User: The target is a YqcC-like domain-containing protein from Enterobacterales: MSEYAEVRQHLLRIEQQLDSLDLSQECAPDAQAFESQEPFCVDTMSPEQWLQWILLPRMFALIDSSAPLPRRFAIAPYFEMAFKERLLEVQPLIVLLQELDSMLNQEDAN

The starting binder is a nanobody: EVQLVESGGGLVQPGGSLTLSCAASGFTRLFFYMAWYRQAPGKKRELVAAILFDGEIIYMDSVKGRFTISRDNAKNSVYLQMNSLRAEDTAVYYCARYSASKGRYKSWGQGTLVTVSS

Modelled complex:
Amino acid sequence: MSEYAEVRQHLLRIEQQLDSLDLSQECAPDAQAFESQEPFCVDTMSPEQWLQWILLPRMFALIDSSAPLPRRFAIAPYFEMAFKERLLEVQPLIVLLQELDSMLNQEDAN
Amino acid sequence: EVQLVESGGGLVQPGGSLTLSCAASGFTRLFFYMAWYRQAPGKKRELVAAILFDGEIIYMDSVKGRFTISRDNAKNSVYLQMNSLRAEDTAVYYCARYSASKGRYKSWGQGTLVTVSS
Repeated sequence: MSEYAEVRQHLLRIEQQLDSLDLSQECAPDAQAFESQEPFCVDTMSPEQWLQWILLPRMFALIDSSAPLPRRFAIAPYFEMAFKERLLEVQPLIVLLQELDSMLNQEDAN
Repeated sequence: EVQLVESGGGLVQPGGSLTLSCAASGFTRLFFYMAWYRQAPGKKRELVAAILFDGEIIYMDSVKGRFTISRDNAKNSVYLQMNSLRAEDTAVYYCARYSASKGRYKSWGQGTLVTVSS
């Protein structure tokens, strides 16, 4: 199975977990939210909004266009910090994000 | 319900140009993911160009510098300007909208055929 296929399958699992945890939204945030210049859009979006509306669409587009995937990938720590008061509730999502970080950093880890 | 209608395909000589159009109908907001995919006979469908929710534009490598995706939010339309066309660009082109609700879906019409023939 290609790296693209493995990453795509993992992203689909993340998308499904957002839905099962009631963290997904049907409508995108307002236009101004996407104009953030802060990391993870921390000033305009929640972590789950950033994941749903920024990261996932970008990753699927990179895979679908056969473009290079990011290689310095560390998003799980952000979610662990943001959800620290609810970590047990969202643990299934955190695990998937940790696995995604590991998949995309493999080349750097030797 | 959102419907997408592609148009602008046709027969063109190598080096020629075409503009594809995709009109969206139904309720749409300015911040939606729109993309062009293509499928040649015997090949898997691939993303050609996309405008993401944050306005980032992604092109497949082989079309960079030749194709330009653009959006007219007032007309709920997305365009693909294709220049310097090559035989390898021959395919059925589909407009797609990303669904961020449960599962992904693509709103497709029948597509629009682009044939580049010498």

How does it sit?

Reply: All structures and outcomes here are computed predictions, untested by experiment. Numbering runs sequentially along each chain.

The binder's CDR2 lies against target F34, W53, I54, P57, R58 and L62. CDR1 meets target A31 and P57, while CDR3 reaches target E15, Q52, W53, P57 and F60. Framework residues Y37 and L47 sit around target D64.

User: What does R104K do in CDR3?

Reply: Predicted affinity is lower, so the start remains the incumbent, the best design so far. R104 only grazes target L12 and E15, yet with lysine the binder cannot be placed reliably. Positive charge alone seems insufficient here.

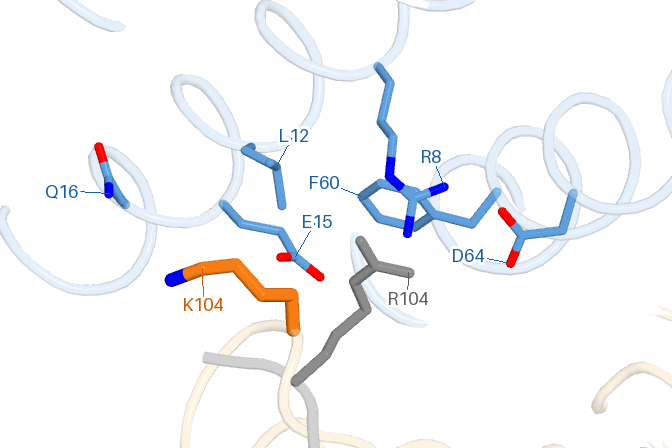
R104K near target L12 and E15, with the old side chain gray, the new one orange and target residues blue. These views use one predicted model apiece and draw its polar contacts as dashes; the text goes by what most predictions agree on, which may be fewer bonds.

User: And F53R, in CDR2?

Reply: Predicted affinity decreases sharply. F53 rests against target F34, W53 and P57, and the arginine variant has no dependable pose. A charged side chain probably suits this cluster of rings poorly.

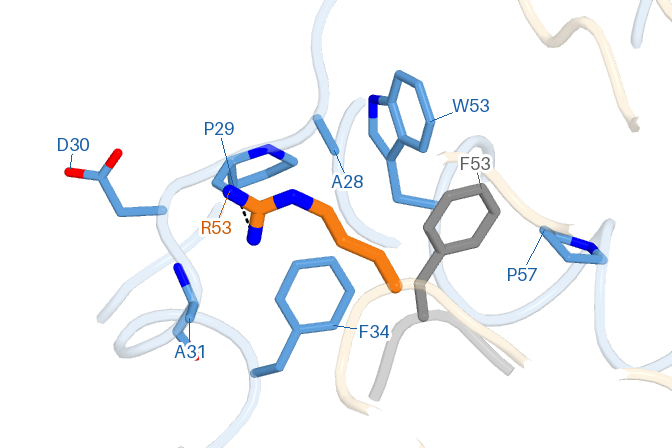
F53R beside target F34, W53 and P57.

User: What about F31L in CDR1 together with F53Q?

Reply: The pair is predicted to be strongly deleterious. F31 originally contacts target A31 and F53 the ring cluster; afterward, the binder's placement is uncertain. Polar glutamine may be a poor match, but the replacements' effects cannot be separated.

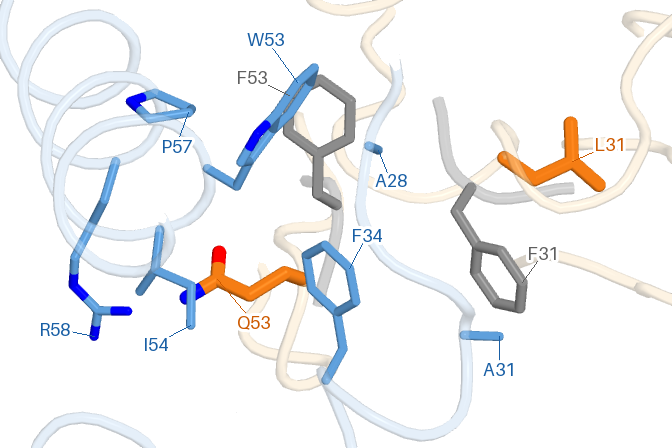
F31L and F53Q with target A31, F34, W53 and P57.

User: And F31N with Y98R in CDR3?

Reply: Predicted affinity is higher, and this variant becomes the incumbent. N31 gives up the contact with target A31. Y98 hydrogen-bonds to target E15 and lies against P57 and F60, whereas R98 forms a salt bridge with E15. Binder A100 also loses contact with target W53. The charge pairing may outweigh the lost packing, though neither replacement can be credited alone.

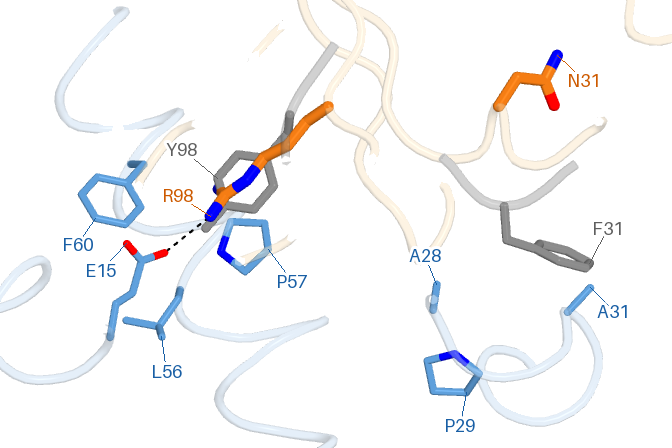
F31N and Y98R with target E15, A31, P57 and F60.

User: How does I58W fare in CDR2?

Reply: It is far less likely to bind, by the model. I58 fits against target A61 and L62, while tryptophan leaves the pose unresolved. Its large ring may lack room against this helix.

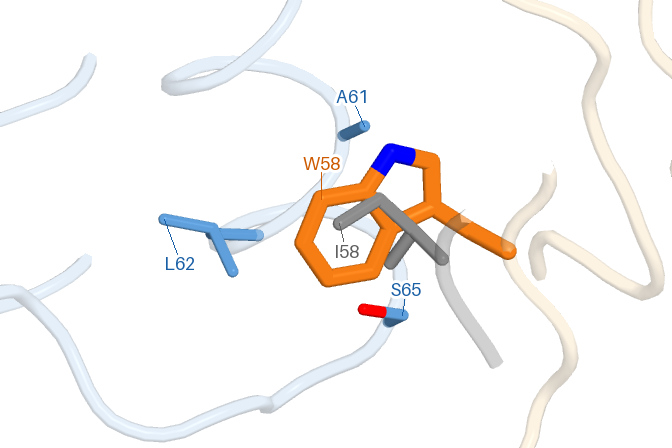
I58W near target A61, L62 and S65.

User: What about K106L in CDR3?

Reply: The predicted effect is positive, and L106 joins the incumbent. The lysine's salt bridge to target D64 disappears, leucine makes no lasting contact, and binder K102 stops packing against target D19. These losses do not explain the gain.

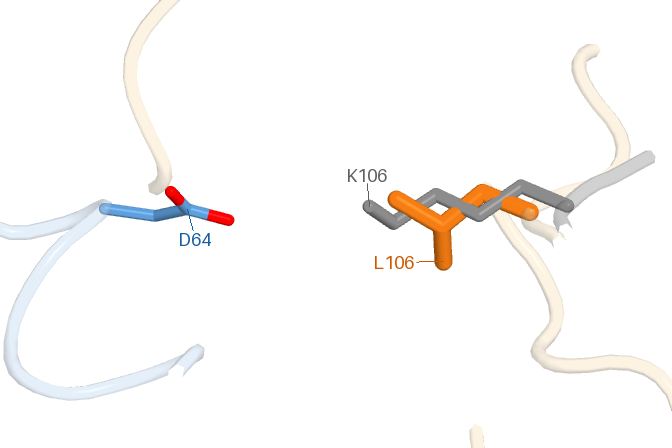
K106L with target D64.

User: And Y33F in CDR1 combined with F53V?

Reply: Predicted affinity is much lower. Y33 and F53 both lean on target P57, with F53 also meeting target F34 and W53; the variant has no trustworthy pose. Valine may be too short to span that surface, although losing the tyrosine hydroxyl could also matter.

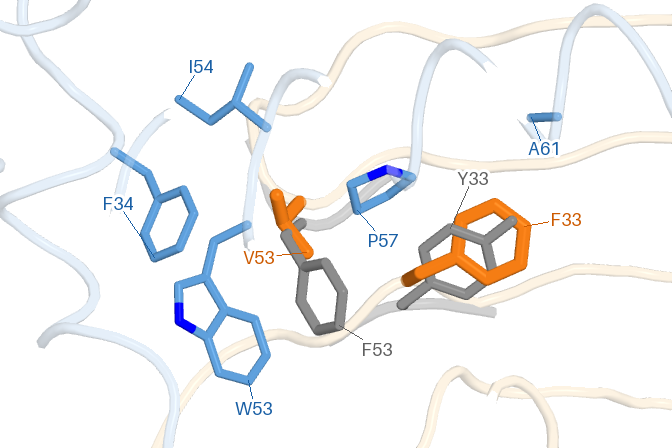
Y33F and F53V around target F34, W53 and P57.

User: What does D54I do in CDR2?

Reply: It is predicted to be about neutral, so D54 stays. Isoleucine keeps the packing against target F34 and I54 but loses the salt bridge to target R58. Better nonpolar contact may offset that loss.

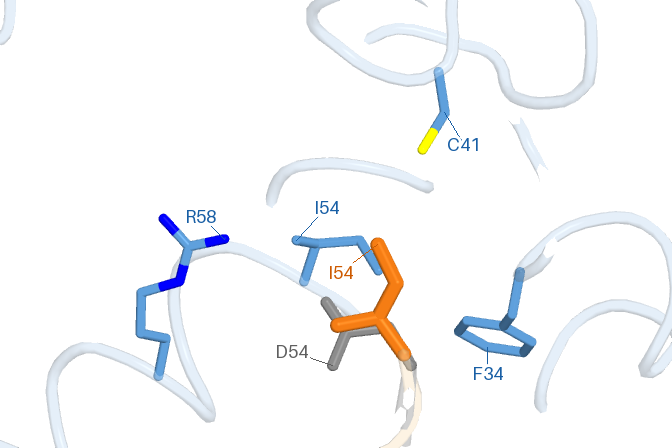
D54I beside target F34, I54 and R58.

User: And N31W in CDR1?

Reply: The predicted effect is strongly negative. N31 skims target A28 through A31 and F34, while tryptophan finds no stable contact. Binder D54 loses its salt bridge to target R58, and binder E56 its packing there, suggesting that the bulk disturbs neighboring CDR2.

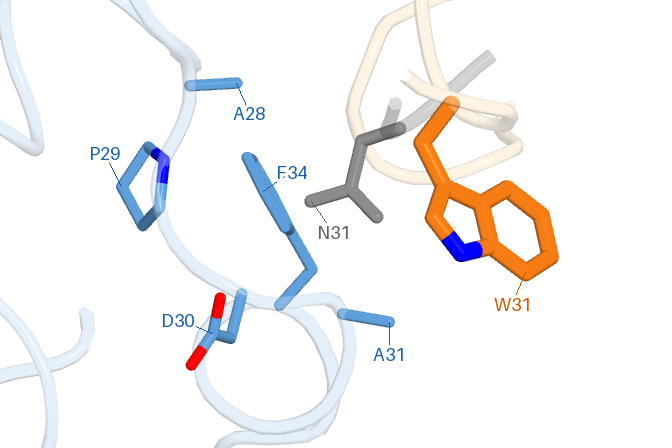
N31W near target A28, P29, D30, A31 and F34.

User: How about G103K in CDR3?

Reply: Predicted affinity decreases. Glycine brushes target W53, and lysine gains no consistent partner. The loop may need glycine's backbone freedom, but the contacts leave the cause open.

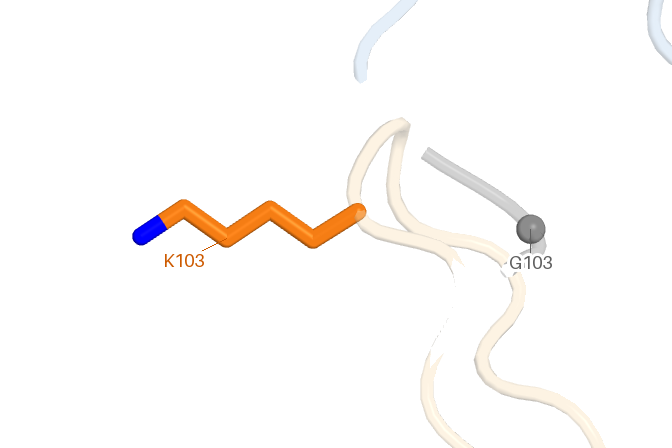
G103K with the old binder laid onto the new pose and no target residue close enough to draw.

User: What happens with L52V in CDR2?

Reply: By the model, binding becomes much less likely. L52 lies against target R58, and with valine no clear pose emerges. The shorter, beta-branched side chain may fail to reach that arginine.

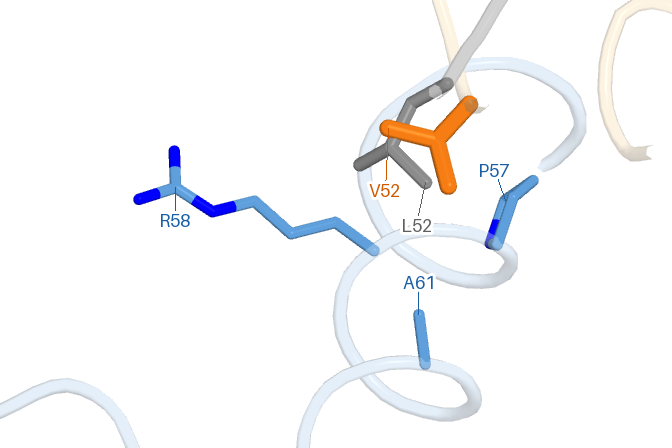
L52V near target P57, R58 and A61.

User: And R98A in CDR3?

Reply: Predicted affinity decreases steeply. In the incumbent, R98 only lightly touches target P57 and F60, and alanine holds no steady contact. So small a contact change does not explain the drop; a long side chain might support the loop's shape.

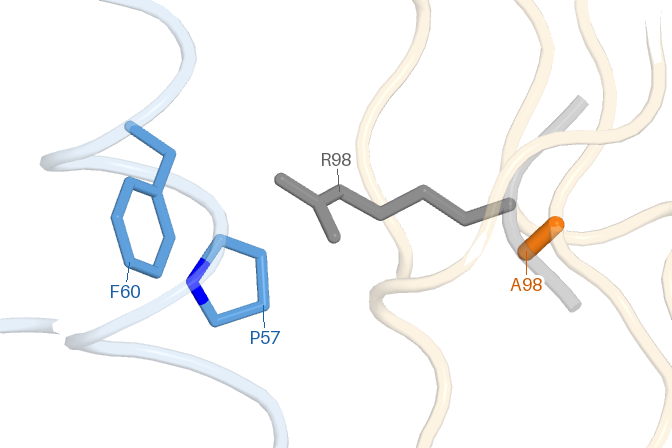
R98A with target P57 and F60.

User: What about E56R in CDR2?

Reply: This replacement is predicted to be beneficial and enters the incumbent. Both side chains pack against target R58, but glutamate's salt bridge gives way to neighboring positive charges, and binder D54 loses its bridge to R58 too. That would ordinarily be unfavorable, so the contacts do not account for the improvement.

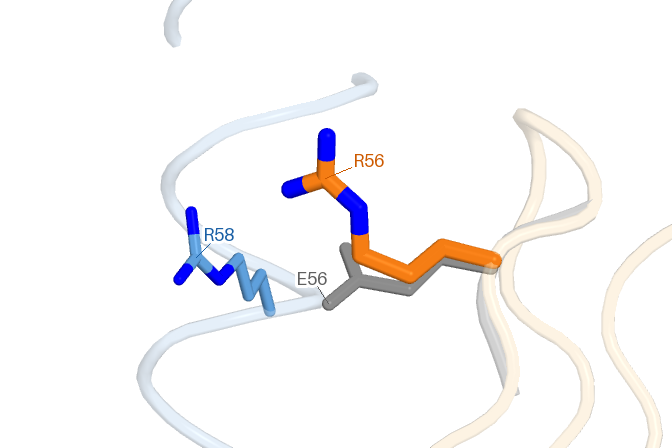
E56R beside target R58.

User: How does F53Y fare in CDR2?

Reply: Predicted affinity is lower. Tyrosine keeps the contacts with target F34, W53 and P57, and binder R98 gains a salt bridge to target E15. However, binder S101 and K102 lose their hydrogen bonds to target E26. Accommodating the hydroxyl may shift the binder enough to loosen CDR3.

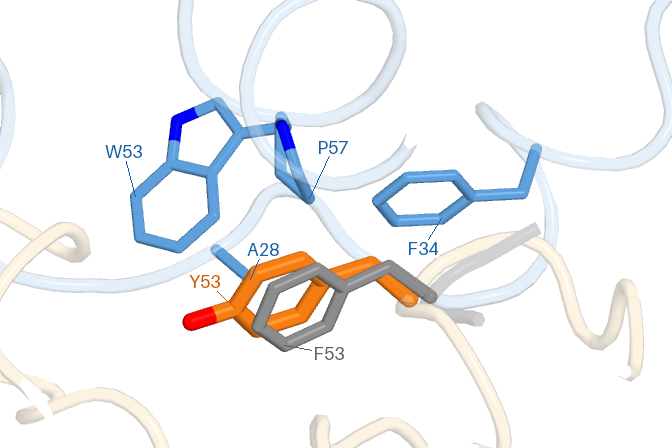
F53Y among target A28, F34, W53 and P57.

User: And R104T in CDR3?

Reply: The predicted effect is negative. R104 now packs against target E15 and forms salt bridges with E15 and D19, all of which threonine loses. Binder G103 gains a backbone hydrogen bond to target E15, but binder S101 and K102 release target E26. A short, neutral residue seems ill suited to this acidic patch.

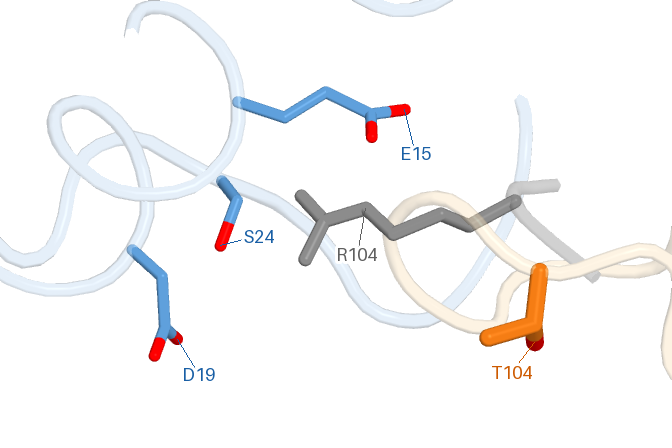
R104T near target E15, D19 and S24.

User: What about R104A?

Reply: It is less likely to bind, by the model. Alanine scarcely reaches target E15, the salt bridges vanish, and binder S101 and K102 again lose target E26. Together with the lysine and threonine variants, this suggests that arginine's reach and broad charged group both matter.

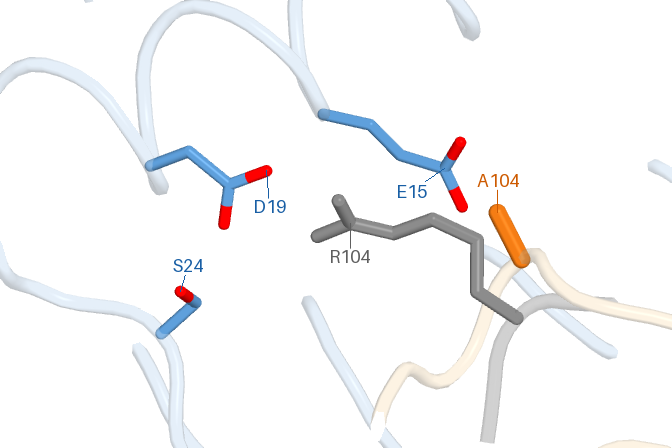
R104A near target E15, D19 and S24.

User: Which design is best overall?

Reply: The incumbent carrying F31N, E56R, Y98R and K106L: EVQLVESGGGLVQPGGSLTLSCAASGFTRLNFYMAWYRQAPGKKRELVAAILFDGRIIYMDSVKGRFTISRDNAKNSVYLQMNSLRAEDTAVYYCARRSASKGRYLSWGQGTLVTVSS

Its predicted affinity is much higher than the start's, and its interface is modelled with confidence.

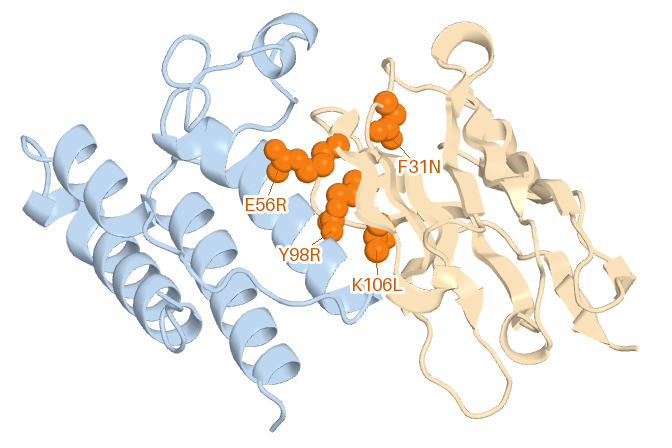
The final complex, with the target pale blue, the binder pale orange and side chains differing from the start as orange spheres.

User: What does this target want from a binder?

Reply: The predictions favor closely fitted nonpolar side chains in CDR2: F53 against target F34, W53 and P57, L52 against target R58, and I58 against target L62. In CDR3, they favor R104 facing target E15 and D19. Nearby, binder K102 pairs with target D19 and joins binder S101 in hydrogen-bonding to target E26. Binder Y33 on target P57, and Y37 and L47 around target D64, complete the interface, though no variant isolates them.

The predictions also favor binder L106, R56 and the combination of N31 with R98, for reasons the final contacts leave unclear. They argue against tryptophan at binder positions 31 or 58, shortening L52 or R98, and lysine at 103. Even the conservative replacements F53Y and R104K lower predicted affinity.